The target, arsenate reductase from Facklamia: MLKIYGLKQCSTCQKVIKLMQSEGFELSPMIDIRQEPPTIEELERVYQSYEGHIRKMLNTSGQAYRDLNLKNRLEDLSKDEVFTLMLEDGMLIKRPLILDNEKGSAGSNIKQLKQIWSI

The starting design, a 74-residue minibinder with three helices: NNEEEDAGLTAAQFRARAERALAAFFRYLARYERWRQENPGASLESDAARRWQRNLAQLLAIHLRYLRQYLRHQ

Backbone model:
């Protein structure tokens, strides 16, 4: 059973859900990432799945990313500071965020999904 | 994890990080308080309330970690 955060009207989220289901994964009902942000422990799992490449977790094309000027600030922020920003605004997180008990993925990059979920 | 990011930081940098973490904790606490007002029937032991409480605890732990490092590097 995979846990999933996203937005109901996100077409990217629905595409990834269909892919994961077609590969035999079961997903719990999607949690609204704005209303119920991921825990720091969950964000840490995804961070480790990306081997510390935190930009892969960030919605760099989004308004929240631009409003915080993260393009120019990210190198000066610690992992925990970035997680803190993600908790404060779930729109900073790539959607969908998908987790099991050990690992997770953010977004819809097919190469990343295949690598993390052994597809 | 944290040890690599903490290497070479000054006391002033630890203090600044501790201050930012505490500010984030209080902003998150205000959001939790608003959520409680909007969800008065939700138990403090509900899954949703526990998620808020876990994140608050983790933000406070981040603050305390940086504060401890600041005190060690004075």
């Amino acid at each position: 059973m995979l846990k999933i955060y996203g937005l109901k009207q996100c077409s990217t989220c629905q595409k990834v859900i269909k892919l994961m289901q077609s590969e035999g994964f079961e997903l719990s009902p999607m949690i609204d990432i704005r209303q119920e942000p991921p825990t720091i422990e969950e964000l840490e799992r995804v961070y480790q799945s990306y081997e510390g490449h935190i930009r892969k977790m960030l919605n760099t094309s989004g308004q929240a990313y631009r409003d915080l000027n993260l393009k120019n600030r990210l190198e000066d922020l610690s992992k925990d500071e970035v997680f803190t920003l993600m908790l404060e605004d779930g729109m900073l997180i790539k959607r969908p965020l998908i987790l099991d008990n050990e690992k997770g993925s953010a977004g819809s990059n097919i190469k990343q999904l295949k690598q993390i979920w052994s597809i | 994890n944290n040890e690599e990011e903490d290497a070479g930081l000054t006391a002033a940098q630890f203090r600044a990080r501790a201050e930012r973490a505490l500010a984030a904790f209080f902003r998150y606490l205000a959001r939790y308080e608003r959520w409680r007002q909007e969800n008065p029937g939700a138990s403090l032991e509900s899954d949703a309330a526990r998620r808020w409480q876990r994140n608050l605890a983790q933000l406070l732990a981040i603050h305390l970690r940086y504060l401890r490092q600041y005190l060690r590097h004075q």

The target site combined nonpolar residues (Pro37, Ile40, Leu87) with acidic ones, including Glu36, Asp80, Glu81 and Glu88. The binder met it mainly through helices 2 and 3. All structures and binding outcomes here were computed, not measured. Each variant was compared with the template, the best design up to that point.

## Variant 1: Q58E and L59Y

For the Q58E/L59Y variant, predicted binding strength shrank sharply. In helix 3, Gln58 had hydrogen-bonded to the backbone of target Ile40, and Leu59 had rested against target Thr84 and Leu87. No reliable complex emerged, perhaps because of added negative charge near an acidic surface, or the bulk of tyrosine.

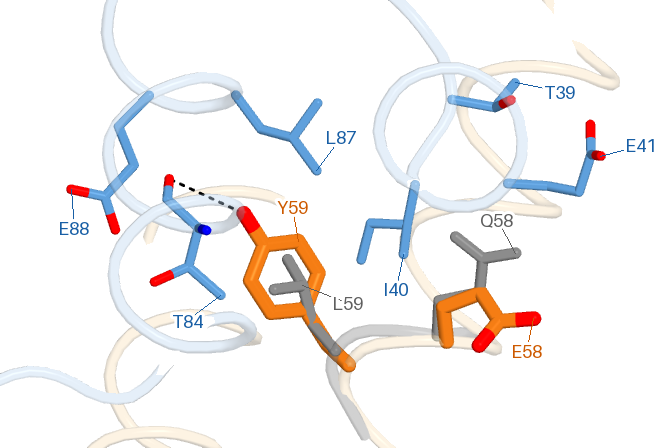
Q58E and L59Y near target Ile40, Thr84 and Leu87, with old side chains gray, new ones orange and target residues blue. These views use one predicted model apiece and draw its polar contacts as dashes; the discussion ignores those that don't recur across predictions.

## Variant 2: E5Q and Y28F

The E5Q/Y28F variant's affinity was estimated to be far higher, making it the new template. Gln5 in helix 1 did not hold the glutamate's contacts with target Ser78 and Lys79, while Phe28 in helix 2 kept the tyrosine's place against target Pro37 and Leu87. Removing a negative charge near target acids, or a hydroxyl near nonpolar residues, may have helped.

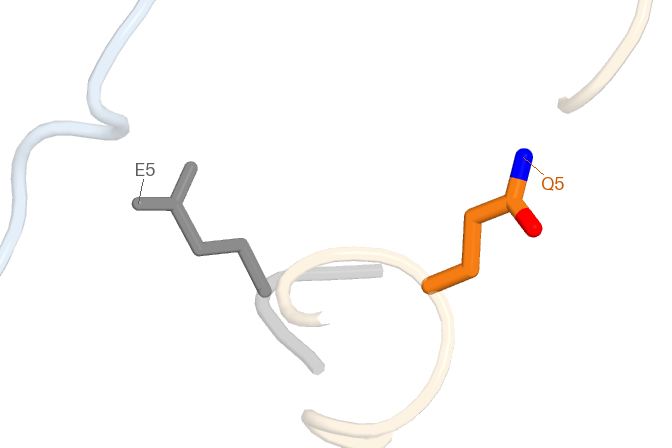
E5Q, with the old binder superimposed on the new pose and no target residue near enough to draw.

## Variant 3: W35N and R65Y

With W35N and R65Y, the modelled complex seemed more loosely bound. Asn35 in helix 2 lost the tryptophan's light contact with target Gln35 and Glu36. Tyr65 in helix 3, being uncharged, could not replace the arginine's salt bridge to target Asp80. Either loss could have mattered.

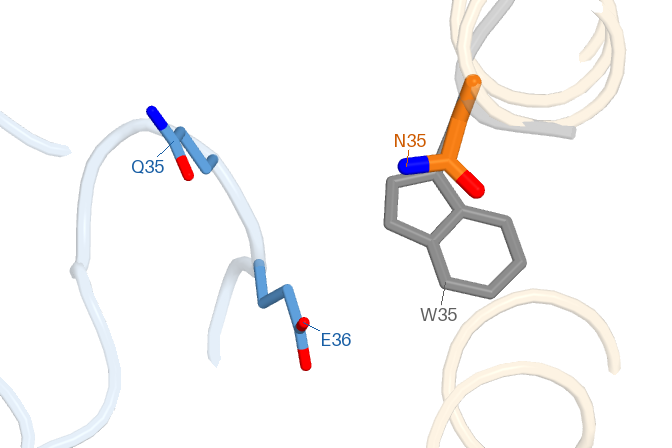
W35N beside target Gln35 and Glu36.

## Variant 4: R20K and F28M

For R20K with F28M, both in helix 2, computed binding strength fell steeply. Arg20 had formed a salt bridge with target Glu81, whereas Lys20 lay near the positive target Arg73. Met28 only grazed target Leu87 and Glu88, suggesting that a flexible chain covered the nonpolar patch less well than a ring.

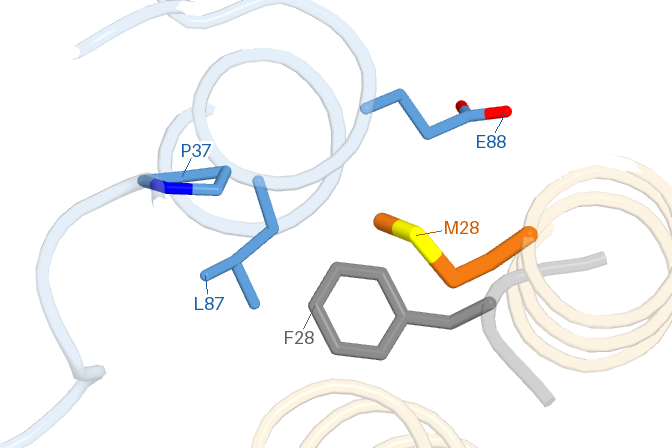
F28M near target Pro37, Leu87 and Glu88.

## Variant 5: R51H and I62M

The R51H/I62M variant's estimated affinity was far below the template's. In helix 3, His51 touched target Glu36, Pro38 and Thr39 and hydrogen-bonded to the Pro37 backbone, but lacked the arginine's salt bridge to Glu36. Met62 lay against target Asp80 as isoleucine had, so the missing bridge was the more visible suspect.

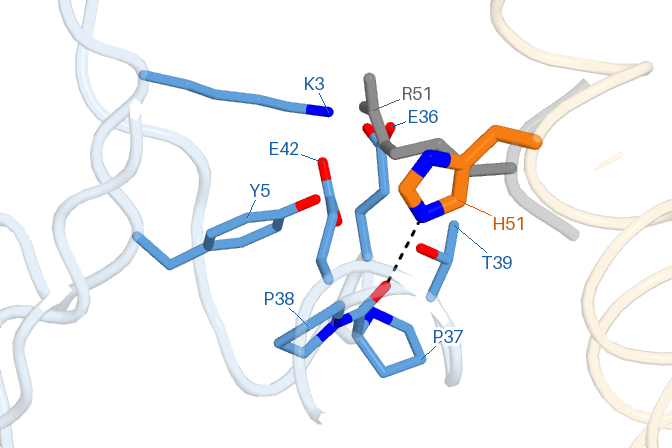
R51H near target Glu36, Pro37, Pro38 and Thr39.

## Variant 6: R31K and A49S

With R31K and A49S, the predicted complex seemed more tightly bound, and both were carried forward. Arg31 in helix 2 had hydrogen-bonded to the target backbone at Leu87 and Glu88, residues the shorter lysine merely brushed. Position 49 in helix 3 had no lasting target contact before or after. The contacts did not explain the gain.

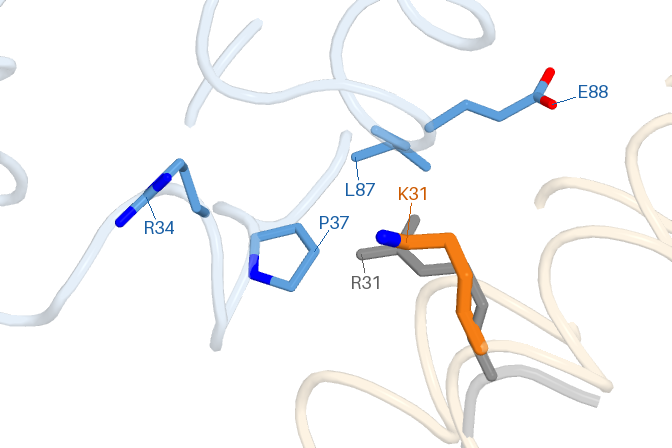
R31K near target Arg34, Leu87 and Glu88.

## Variant 7: K31V and N55W

For the K31V/N55W variant, expected binding strength dropped greatly, and the binder could not be placed reliably. Asn55 in helix 3 had hydrogen-bonded to the backbone of target Pro38 and Ile40 while nestling against Thr39 and Leu87. A small amide can both donate and accept hydrogen bonds, a role that bulky tryptophan probably could not fill. Val31 may also have contributed.

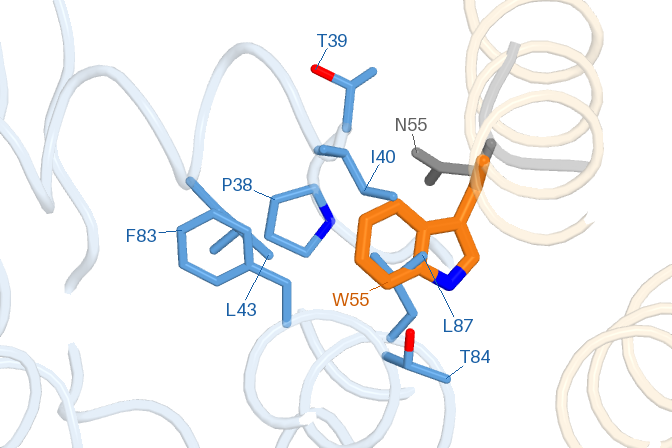
N55W, overlaid on the earlier pose, near target Pro38, Thr39, Ile40 and Leu87.

## Variant 8: A48S and R51Y

The A48S/R51Y variant's affinity was estimated to be much lower than the template's. Ser48 in helix 3 lost a faint contact with target Glu36. Tyr51 lay along target Glu36, Pro37 and Thr39, but the salt bridge was gone. The disturbance appeared to spread: binder Phe28 and Trp52 lost their packing against target Pro37, and binder Asn55 its bond to target Pro38.

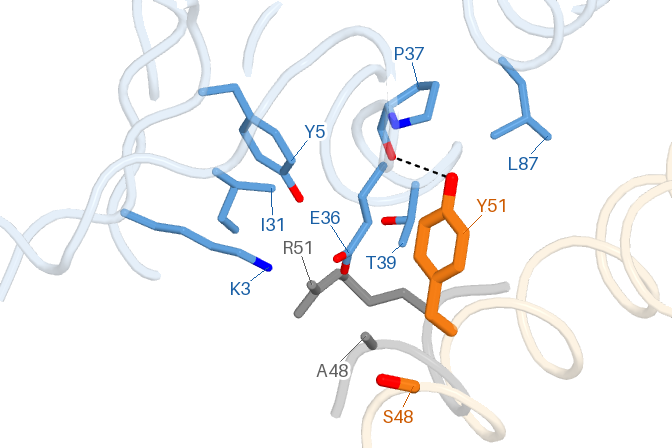
R51Y and A48S near target Glu36, Pro37 and Thr39.

## Variant 9: K31Y and N55F

With K31Y and N55F, the computed complex seemed far more loosely bound and had no dependable arrangement. A phenylalanine side chain cannot make the asparagine's hydrogen bonds to the target backbone. This again suggested a need for Asn55, although position 31 had again changed alongside it.

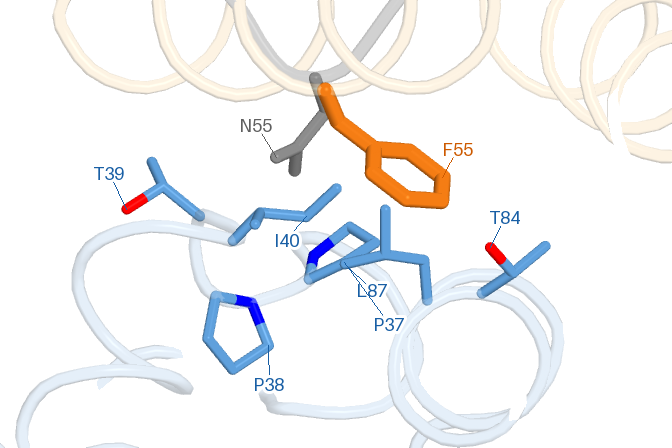
N55F, overlaid on the earlier pose, near target Pro38, Thr39 and Ile40.

## Variant 10: R36M and W52F

For the R36M/W52F variant, predicted binding strength stayed about level, and the template was retained. Position 36 in helix 2 engaged the target in neither form. In helix 3, Phe52 covered target Pro37 as tryptophan had, so a smaller ring apparently sufficed.

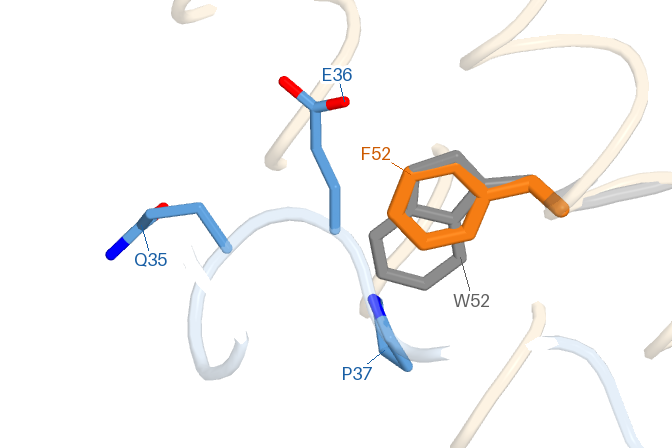
W52F beside target Gln35, Glu36 and Pro37.

## Variant 11: R27Y and Y66F

The R27Y/Y66F variant's estimated affinity was far lower than the template's, and its placement was uncertain. Arg27 in helix 2 had formed a salt bridge with target Glu88, and Tyr66 in helix 3 a hydrogen bond with target Ser78. The charge and the hydroxyl were removed together, so their costs could not be separated.

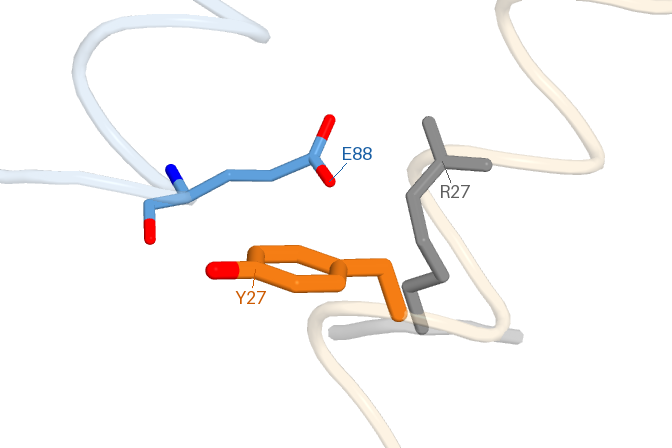
R27Y, overlaid on the earlier pose, beside target Glu88.

## Variant 12: N2Q and K31R

With N2Q and K31R, the modelled complex seemed less tightly bound. Gln2 in helix 1, like the asparagine, only skimmed the target around Asp80. Arg31 hydrogen-bonded to the backbone of target Arg34, Leu87 and Glu88. These contacts left the decline unexplained: extra hydrogen bonds did not guarantee a better prediction.

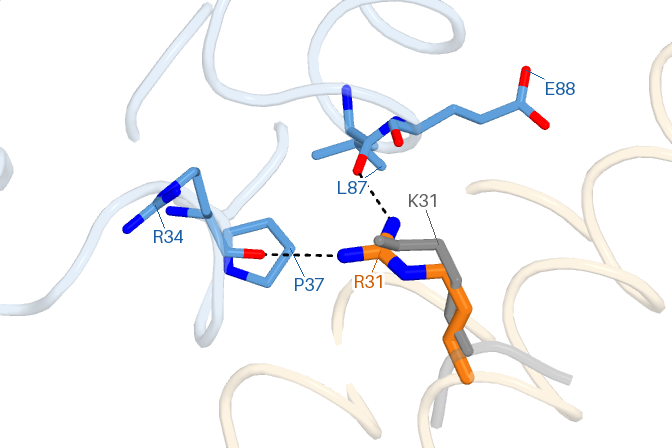
K31R near target Arg34, Leu87 and Glu88.

## Variant 13: K31E and R51L

For the K31E/R51L variant, computed binding strength shrank drastically, with no trustworthy binding geometry. Glu31 put an acid where lysine had approached target Glu88, and Leu51 removed the charged partner of target Glu36. Both plausibly worsened the match to this acidic site.

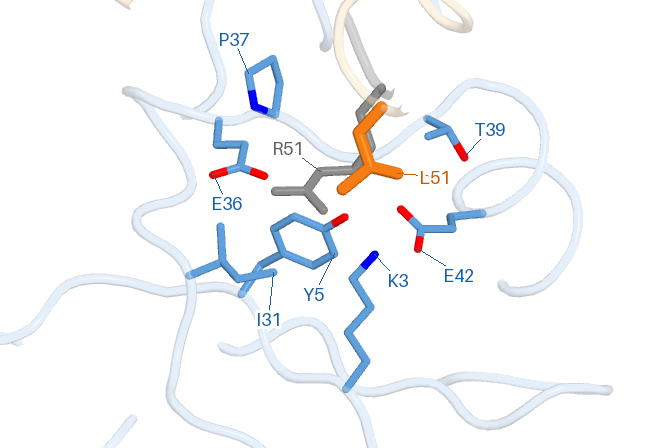
R51L near target Lys3, Glu36 and Thr39.

## Variant 14: K31R and W52F

The K31R/W52F variant's affinity was estimated to be close to that of the template, which stayed in place. Arg31 again bonded to the target backbone and also leaned on target Pro37, while Phe52 met target Glu36 and Pro37. Phenylalanine again seemed tolerated, and the added contacts brought no clear net benefit.

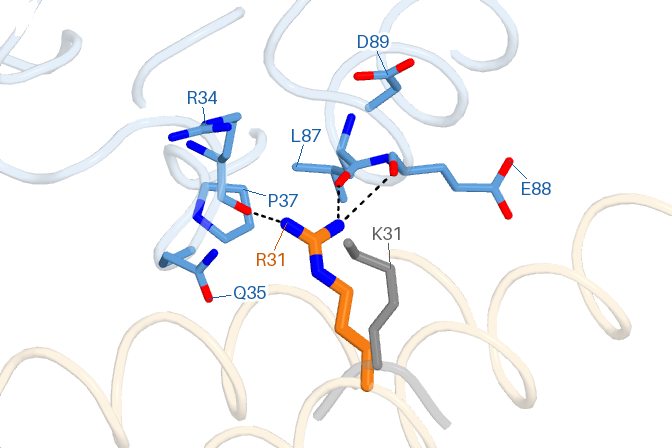
K31R near target Arg34, Pro37, Leu87 and Glu88.

## Variant 15: D6E and Q58R

With D6E and Q58R, the predicted complex seemed more tightly bound, and this variant became the template. Arg58 kept the glutamine's packing against target Ile40 and added a salt bridge to target Glu41. Arginine's long stem and charged tip likely suited these neighbours, although Glu6 in helix 1, now brushing target Ser78, may have shared in the gain.

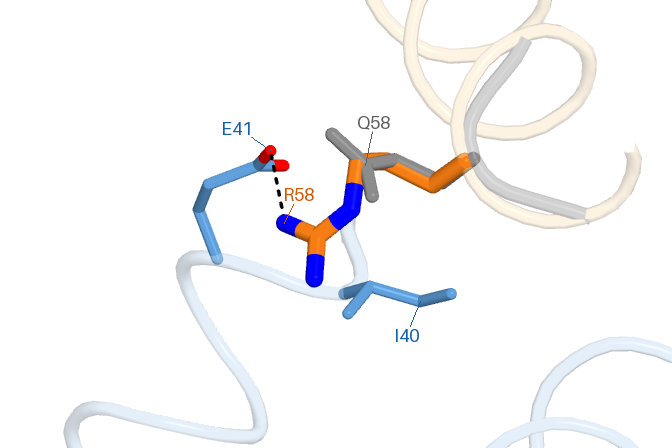
Q58R beside target Ile40 and Glu41.

## Variant 16: N1I and I62K

For the N1I/I62K variant, expected binding strength fell sharply. At the binder's N-terminus, Ile1 settled against target Tyr47, Ile54, Leu74 and Lys79. Some hydrogen bonds formed nearby, but those from binder Asn2, Gln5 and Arg17 to target Asp80, Lys79 and Asp76, respectively, disappeared. Lys62 stayed against target Asp80 without gaining a salt bridge. Either the rearrangement or the loss of Ile62 could have been responsible.

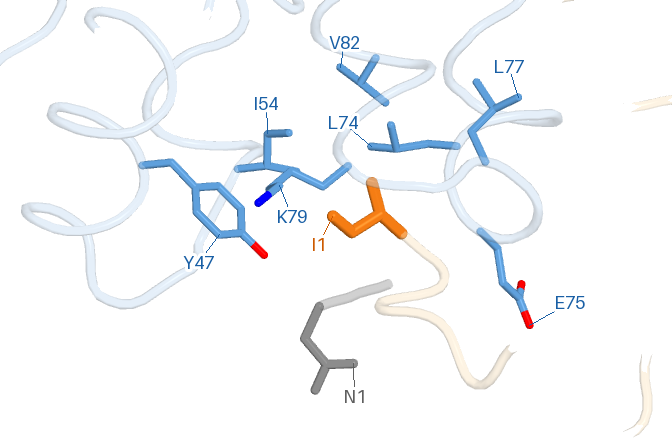
N1I near target Tyr47, Ile54, Leu74 and Lys79, with the old binder superimposed on the new pose.

## Variant 17: E45R and L71F

The E45R/L71F variant's estimated affinity was similar to the template's, and neither substitution was kept. Position 45 in a loop and position 71 in helix 3 made no persistent target contact in either form, which probably explained the lack of effect.

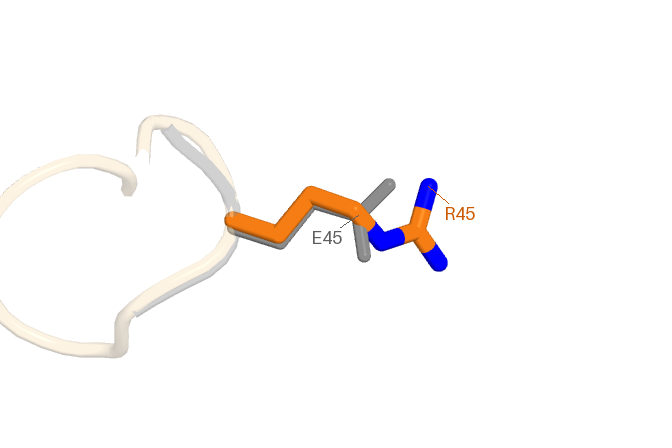
E45R, with no target residue near enough to draw.

## What the predictions favored

Variant 15 was the best overall, carrying E5Q, D6E, Y28F, R31K, A49S and Q58R. It had a confidently modelled interface and was predicted to bind far better than the starting design.

Its sequence: NNEEQEAGLTAAQFRARAERALAAFFRFLAKYERWRQENPGASLESDASRRWQRNLARLLAIHLRYLRQYLRHQ

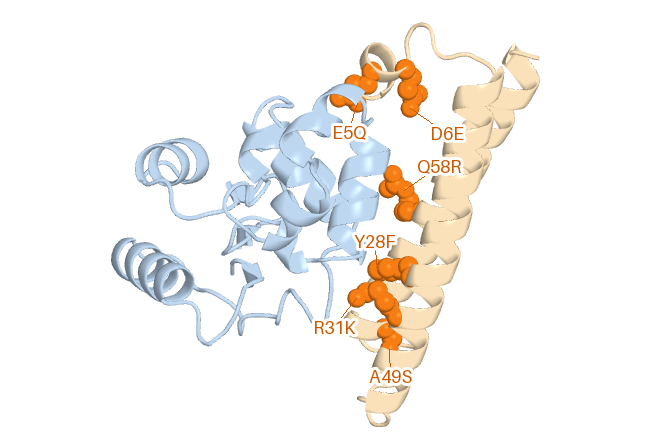
The final complex, with the target pale blue, the binder pale orange and side chains that differ from the start as orange spheres.

Because substitutions came in pairs, the preferences of single positions remained inferences. The predictions favored a nonpolar centre on the binder: Phe28 against target Pro37 and Leu87, tryptophan or phenylalanine at 52 over target Pro37, and Leu59 against target Thr84 and Leu87. Beside these, the small, polar Asn55 held the target backbone.

Around that centre, they favored binder arginines facing target acids: 17 and 20 with Glu81, 27 with Glu88, 51 with Glu36, 58 with Glu41, and 65 with Asp80. The best binder also had neutral Gln5, lysine at 31, Ile62 against target Asp80, and Tyr66 bonded to target Ser78. The changes to avoid were replacing salt-bridging arginines, adding acids at 31 or 58, putting bulky rings at 55 or 59, and trading Phe28 or Ile62 for flexible chains.